Biochemist: The target is a cytochrome P460 family protein from Myxococcota, and the binder is a 63-residue minibinder.
Target sequence: MKRLHRRSFACAVALVVAAVSAGCRDNQDPQGADALWARVSQSGYRQWTRARAYPKREPSFTLHGGSVEIFLSPALAAARDGKAPLQQFPDGAMVVKEGYSGTSDDLAIVAVMEKRAGEWYFAEYSGDGEALFSGKPKICVDCHEARKNQSDWLFTVELPR
Starting binder: MSEEEEIEEFLEDVKEELDSSDLPEPMKEQIKNSVKNNIAKGLFDDFEDFKEKVRDFIEKIKR

Structure prediction before any mutation:
């Protein structure tokens, strides 16, 4: 019973996550992604400054969910709001995006970008914290690179001019 | 205007807005598909409000 219960629950959860992910997984750094999730989960990021265009949960029409909230780490928010022009955000800057299913309160996806040694580290988790993507996944890079020169790979956060 | 004609006009408006942007092509496809899916499934209470939300989203992401 307990053995079957654990296997049955794990299999059911894994199958549901895999089906929702539609076979798109690229978890290049499993241990690093898990460590990042632990930091993000304990950060209190929901109390962080929000992206200006996302003062609350807003509709979204991409793969990140039907509605999203976007949170900026203190270092990222301070850099965004600074007066001196920047070409990039500083190391340790972080963006957390929560994606929800439609208008529900069911957290479906948590996407994270963290600046590390001058480059962005990407991670995406299910609402339960299972890492689906980590490192520099092609699906993340191919879209975000379009903003490389304008806003340091970020779509909804501006660099100070 | 019929519902079908209004939907077709809106989808063309979305396409034109995206085509005039510098958004990456994979993202343009994601947005178009998401909008079509929301319409097909009736995932809104008010079509005029839905259209406004889509336009607002595109304007935000273009920045």
What does the site look like?

Structural biologist: Everything here, structures and binding outcomes alike, is computed, and nothing has been measured. The target offers a largely nonpolar surface. Its F61 sits in a loop beside T62 and L63, next to a strand with E58, P59 and S60. A second loop brings F155, and nearby helices bring C143, A146 and R147. The starting binder covers F61 with I31 and S34 from helix 2 and F50, V54 and F57 from helix 3. Around F155 it places L23, P24, M27 and I61. At the edges, binder D22 forms a salt bridge with target R147, and binder K60 forms one with target E58.

Biochemist: The first mutant combines S34V, in helix 2 facing F61, with R63Q, at the binder's C-terminal end near R147. How does it do?

Structural biologist: It ranks better than the starting design and becomes the reference. S34 already touches F61; V34 touches both F61 and T62. Residue 63 has only marginal contact with the target before and after. The binder also shifts, bringing V35 and K53 onto F61 and Q30 onto T62. A nonpolar side chain probably suits F61 better than serine's hydroxyl, but the two substitutions aren't separated.

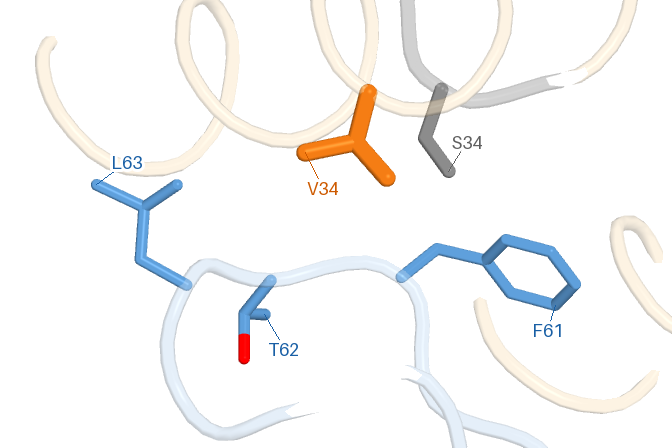
S34V, with the old side chain in gray, the new one in orange and target residues F61, T62 and L63 in blue. Dashes in these pictures mark polar contacts in a single prediction; a bond that most other predictions lack is treated as absent in the text.

Biochemist: V54 lies in helix 3, against F61. What does V54I do?

Structural biologist: It ranks worse, so the reference stands. I54 still touches F61, but the binder moves, and both V35 and F50 lose their contact with that same phenylalanine. The added bulk may push these neighbors away, a poor exchange for a contact that V54 already makes.

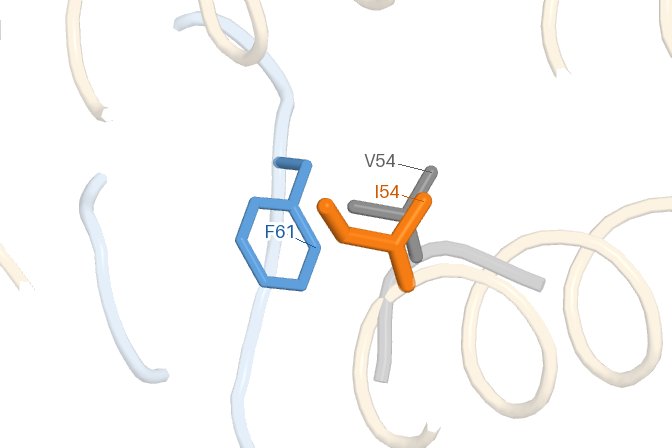
V54I beside target residue F61.

Biochemist: Next come F57L and Q63R together. F57 is in helix 3 and reaches S60, F61 and T62, while Q63 sits at the chain's end near R147.

Structural biologist: Predicted affinity is far lower, and the reference is kept. The model gives no reliable placement for this mutant, so there are no new contacts to compare. Leucine lacks the aromatic ring that F57 lays on the target, which may matter, but Q63R changes at the same time and could contribute.

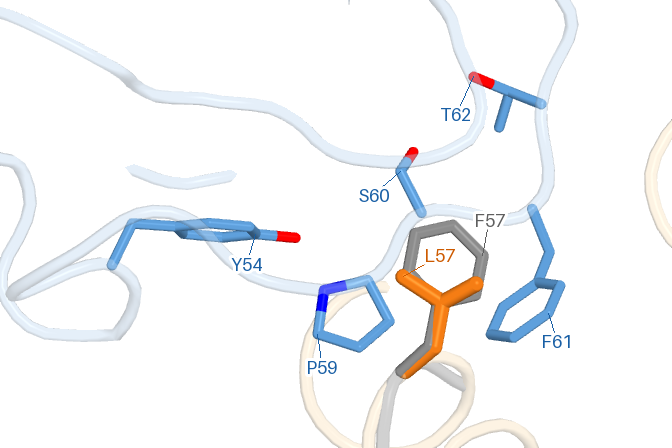
F57L laid onto the earlier design's pose, with target residues Y54, P59, S60, F61 and T62.

Biochemist: F50 is another helix 3 residue on F61. What happens with F50K?

Structural biologist: This mutant is predicted to bind much more weakly, and the reference doesn't change. K50 has no lasting contact with the target, and after a shift in the pose K53 loses F61 as well. The likely reason is that a charged side chain is a poor substitute for a nonpolar ring against F61.

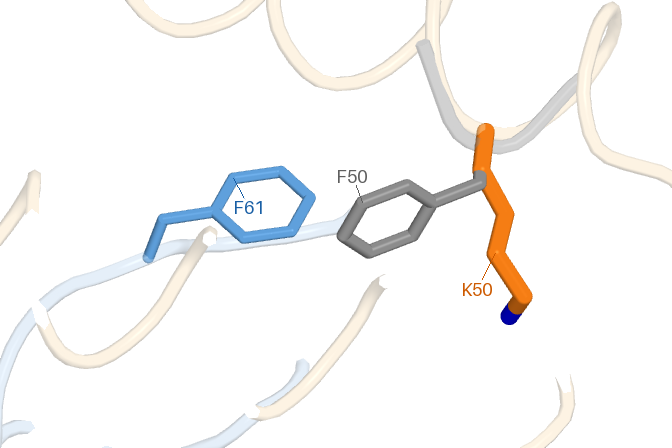
F50K beside target residue F61.

Biochemist: I61, near the end of helix 3, touches F155. What about I61E, which puts a charge there?

Structural biologist: Predicted affinity rises, and E61 is carried forward in the new reference. The side chain gives up F155 and forms a hydrogen bond with target Y54, while the binder's backbone at 61 hydrogen-bonds to R147. There are losses too: K60 no longer pairs with E58, Q30 leaves T62, and P26 replaces M27 in touching C143. The gain probably reflects glutamate's ability to hydrogen-bond with tyrosine, which isoleucine's side chain lacks.

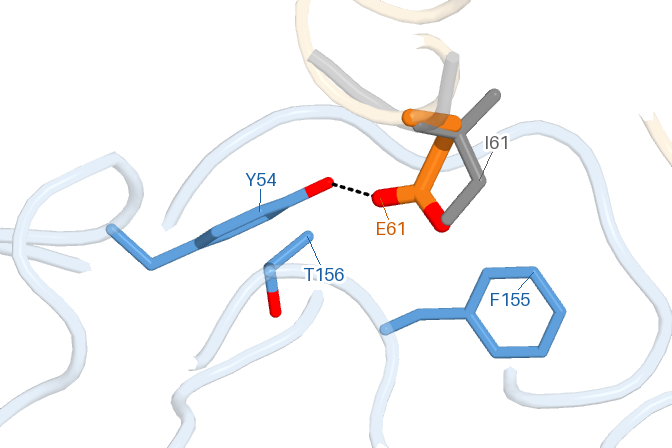
I61E, with target residues Y54, F155 and T156.

Biochemist: Now F57L returns, paired with E61Q. That alters the ring on S60, F61 and T62 along with the new partner of Y54.

Structural biologist: The mutant ranks far worse, and the reference remains. Once more the model can't settle on a binding pose, so the fate of each contact is unknown. Glutamine is uncharged but can still hydrogen-bond, so this pair doesn't show whether E61 needs its charge. F57L is common to both failed pairs, which makes it a suspect, though not yet an isolated one.

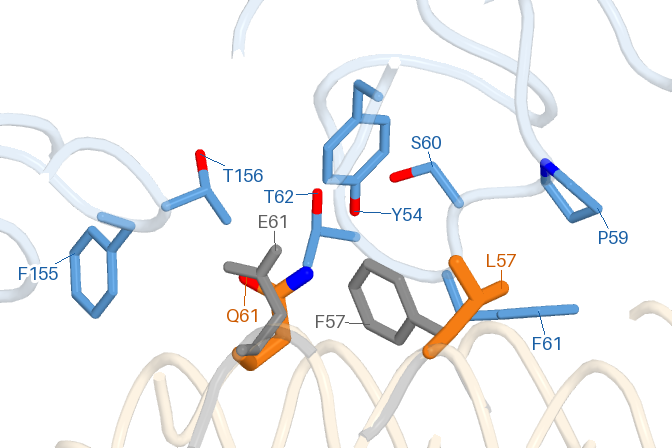
F57L and E61Q laid onto the earlier design's pose, with target residues Y54, P59, S60, F61, T62, F155 and T156.

Biochemist: The next mutant carries P24N and Q30E. P24, in a loop, covers C143, A146 and F155. Q30, in helix 2, touches L63, and its side chain hydrogen-bonds to that residue's backbone.

Structural biologist: Predicted affinity falls sharply, leaving the reference in place. No trustworthy pose emerges. Asparagine is more polar than proline, so it may fit the nonpolar patch around F155 less well. Q30E also adds a negative charge, and the result can't be assigned to either substitution.

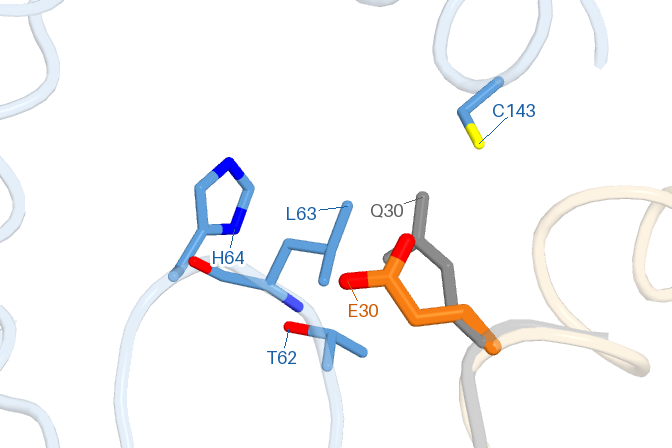
Q30E laid onto the earlier design's pose, with target residues T62, L63, H64 and C143.

Biochemist: Back to position 50, this time with a small residue: F50S.

Structural biologist: It ranks worse, though the drop is smaller than with F50K, and the reference holds. S50 makes no stable contact with the target. The pose shifts, and F44 moves onto F61, but V35 leaves F61 and both P24 and P26 leave C143. Serine is too small and polar to stand in for the ring, which probably explains much of the loss.

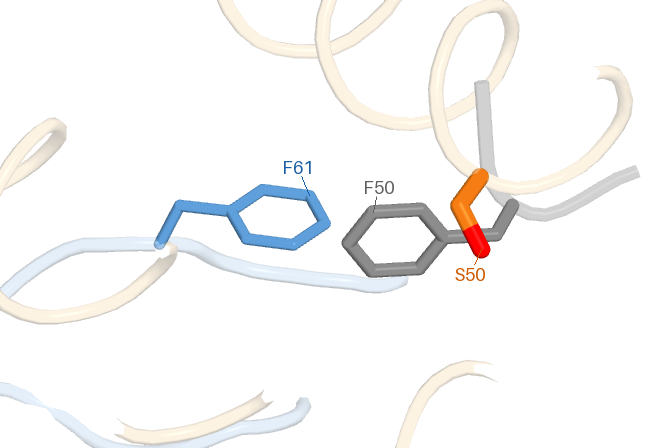
F50S beside target residue F61.

Biochemist: What about V34I with K53W? V34 touches F61 and T62 from helix 2, and K53 touches P59 and F61 from helix 3.

Structural biologist: This double mutant is predicted to bind far more weakly, so neither substitution is kept. The model finds no dependable pose. V34I is a modest change in size, whereas K53W replaces a flexible, charged chain with a large, rigid aromatic. The bulk of tryptophan could be the problem, but the pair alone can't establish that.

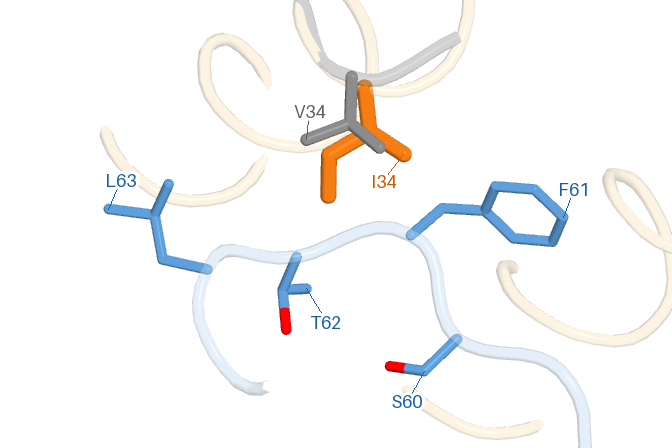
V34I laid onto the earlier design's pose, with target residues S60, F61, T62 and L63.

Biochemist: F57H keeps an aromatic ring at position 57 but makes it more polar. Is that enough?

Structural biologist: No, it ranks worse, and F57 stays in the reference. H57 still touches S60 and F61, and its side chain gains a hydrogen bond to the backbone of F61, but contact with T62 is gone. The salt bridge between K60 and E58 also returns. Even so, the added polar contacts don't bring a better prediction, perhaps because histidine's ring is smaller and less nonpolar.

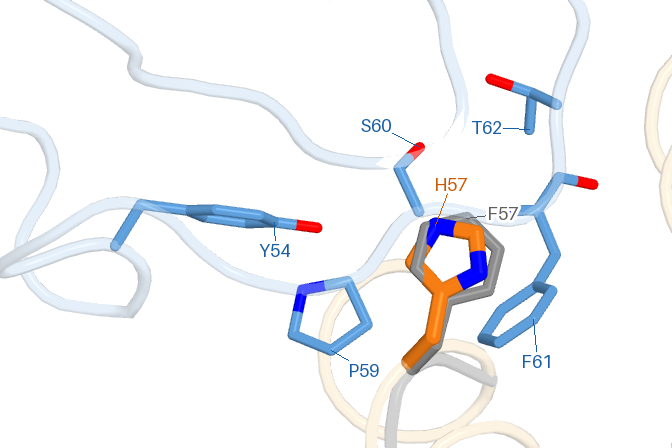
F57H, with target residues Y54, P59, S60, F61 and T62.

Biochemist: M27 reaches T62 and F155 from helix 2. What does trimming it with M27A do?

Structural biologist: Predicted affinity is far lower, and the reference is unchanged. A27 loses both contacts and is left only at the margin of C143. After the pose shifts, Q30 touches T62 and K60 pairs with E58, yet neither makes up for the loss. Alanine is probably too short to fill the space methionine occupies.

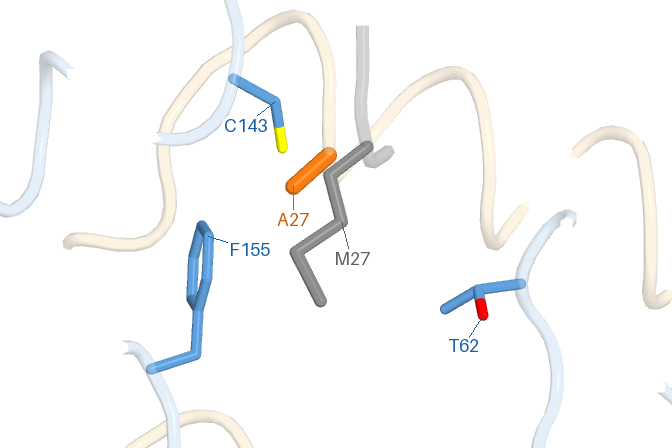
M27A, with target residues T62, C143 and F155.

Biochemist: E61L puts a nonpolar residue back at position 61, next to F155. How does it compare?

Structural biologist: It is predicted to bind more weakly than the reference, which keeps E61. L61 touches F155, and the backbone hydrogen bond to R147 survives, but the side chain's bond to Y54 is lost. Elsewhere M27 touches C143, Q30 touches T62, and K60 pairs with E58, while P26 leaves C143. Since these are mostly gains, the missing bond to Y54 is the plainest candidate for the decline.

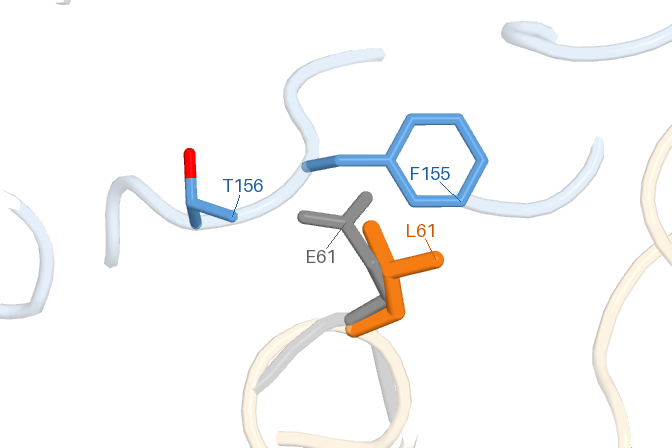
E61L, with the old binder laid onto the new pose and target residues F155 and T156.

Biochemist: F57H comes back with K62E. K62 lies close to R147, so the second substitution places a negative charge near a positive one.

Structural biologist: The pair ranks worse, and the reference stands. H57 hydrogen-bonds to S60 and to the backbone of F61, but again loses T62. E62 is no more engaged with R147 than K62 was: the contact is marginal in both, with no salt bridge. K60 does pair with E58. F57H alone also lowers the ranking, so it may account for this result, and K62E shows no visible benefit.

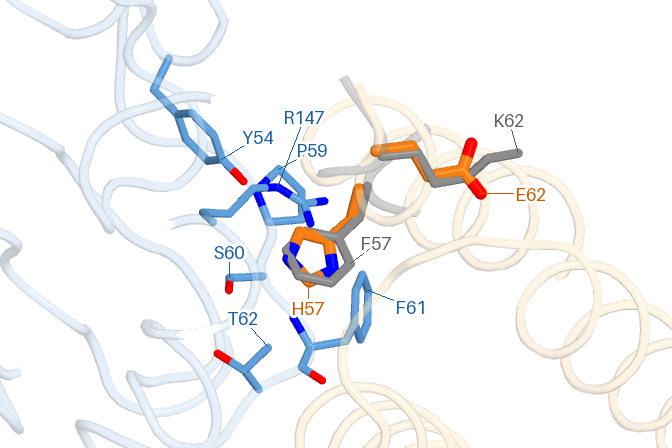
F57H and K62E, with target residues Y54, P59, S60, F61, T62 and R147.

Biochemist: V35 is in helix 2 and touches F61. What is the effect of V35K?

Structural biologist: Predicted affinity drops by a large margin, so V35 remains. K35 holds no contact with the target, and the pose shifts. Q30 and F44 move onto F61, but F50 leaves it, V34 loses T62, and Q30 gives up its hydrogen bond to the backbone of L63. A charged side chain is likely a poor match for this nonpolar spot.

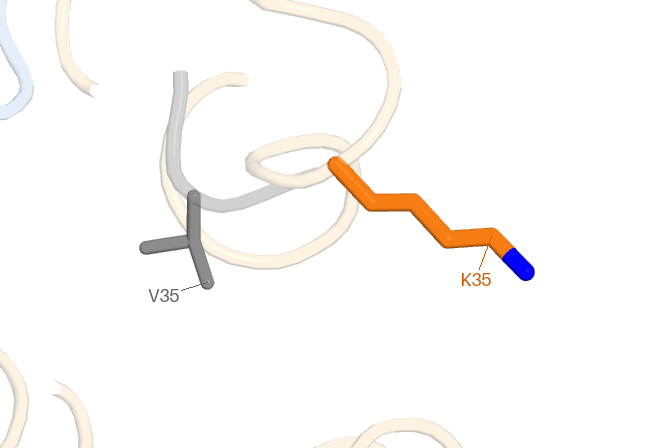
V35K, with the old binder laid onto the new pose and no target residue close enough to be drawn.

Biochemist: And F57L by itself, with nothing else altered?

Structural biologist: It ranks far worse, and the reference is retained. The model again offers no convincing pose. This isolates the substitution: F57L is enough on its own to cause a large predicted loss, whatever its earlier partners added. Leucine is nonpolar, so the missing aromatic ring is the likely reason.

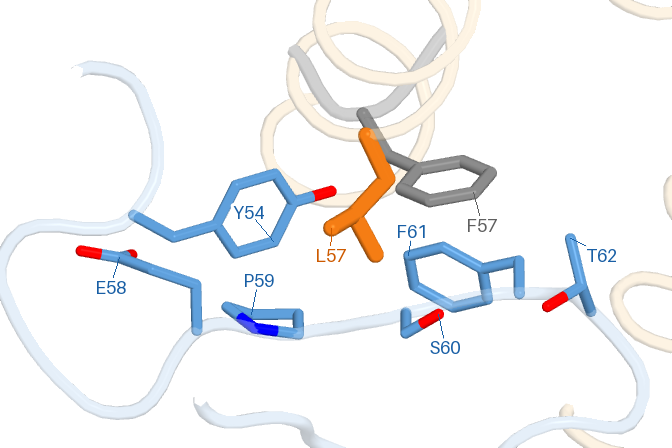
F57L laid onto the earlier design's pose, with target residues Y54, E58, P59, S60, F61 and T62.

Biochemist: V34I can be tested alone too, with K53 left in place.

Structural biologist: This mutant ranks better and becomes the reference. I34 touches F61 and T62, just as V34 does, so the listed contacts don't explain the gain; a little more nonpolar surface may help. The result also shifts suspicion for the earlier double mutant onto K53W, alone or in combination with I34.

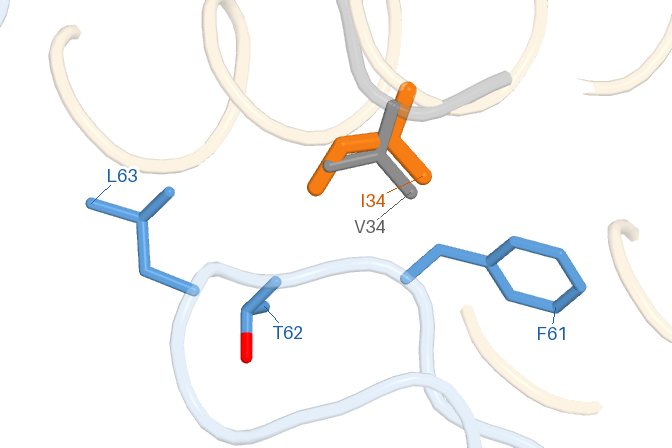
V34I, with target residues F61, T62 and L63.

Biochemist: So which design is the overall best, and what does this target want?

Structural biologist: The last mutant is the best. It differs from the start by S34I, reached through valine, plus I61E and R63Q, and its predicted affinity is far higher.
Final binder: MSEEEEIEEFLEDVKEELDSSDLPEPMKEQIKNIVKNNIAKGLFDDFEDFKEKVRDFIEKEKQ

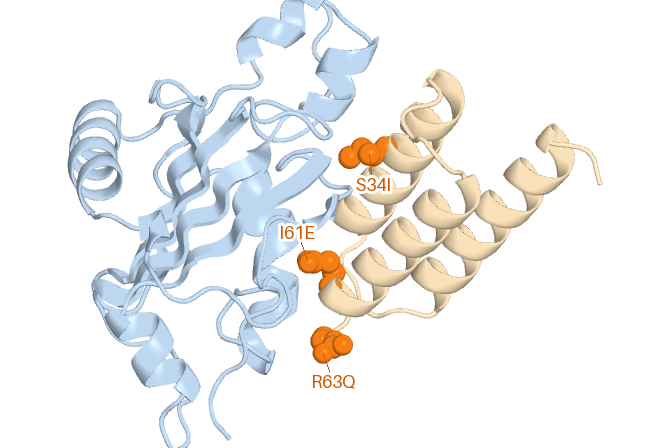
The whole final complex, with the target in pale blue, the binder in pale orange and the side chains that differ from the start as orange spheres.

Biochemist: What should a designer take from it?

Structural biologist: The predictions favor a nonpolar cover over F61. Position 57 wants phenylalanine: leucine does far worse, and histidine falls short despite its extra hydrogen bonds. Position 50 also favors phenylalanine over lysine or serine. Position 34 favors a branched nonpolar residue, with isoleucine ahead of valine. At 35 valine is preferred to lysine, and at 54 valine is preferred to the larger isoleucine.

Near F155, methionine at 27 is favored over alanine. P24 and Q30 are best left alone, although they were only changed together. Position 61 is the polar exception: glutamate, bonded to Y54, outranks both isoleucine and leucine, while glutamine was never tested by itself. K53 looks safer than tryptophan, with the doubt that comes from a paired test.

The things to avoid are charge against F61, lost bulk at 27 or 50, and trust in any single polar contact. The salt bridge between K60 and E58 appears in several weaker mutants and is absent from the best design, so it is a poor guide to predicted affinity here.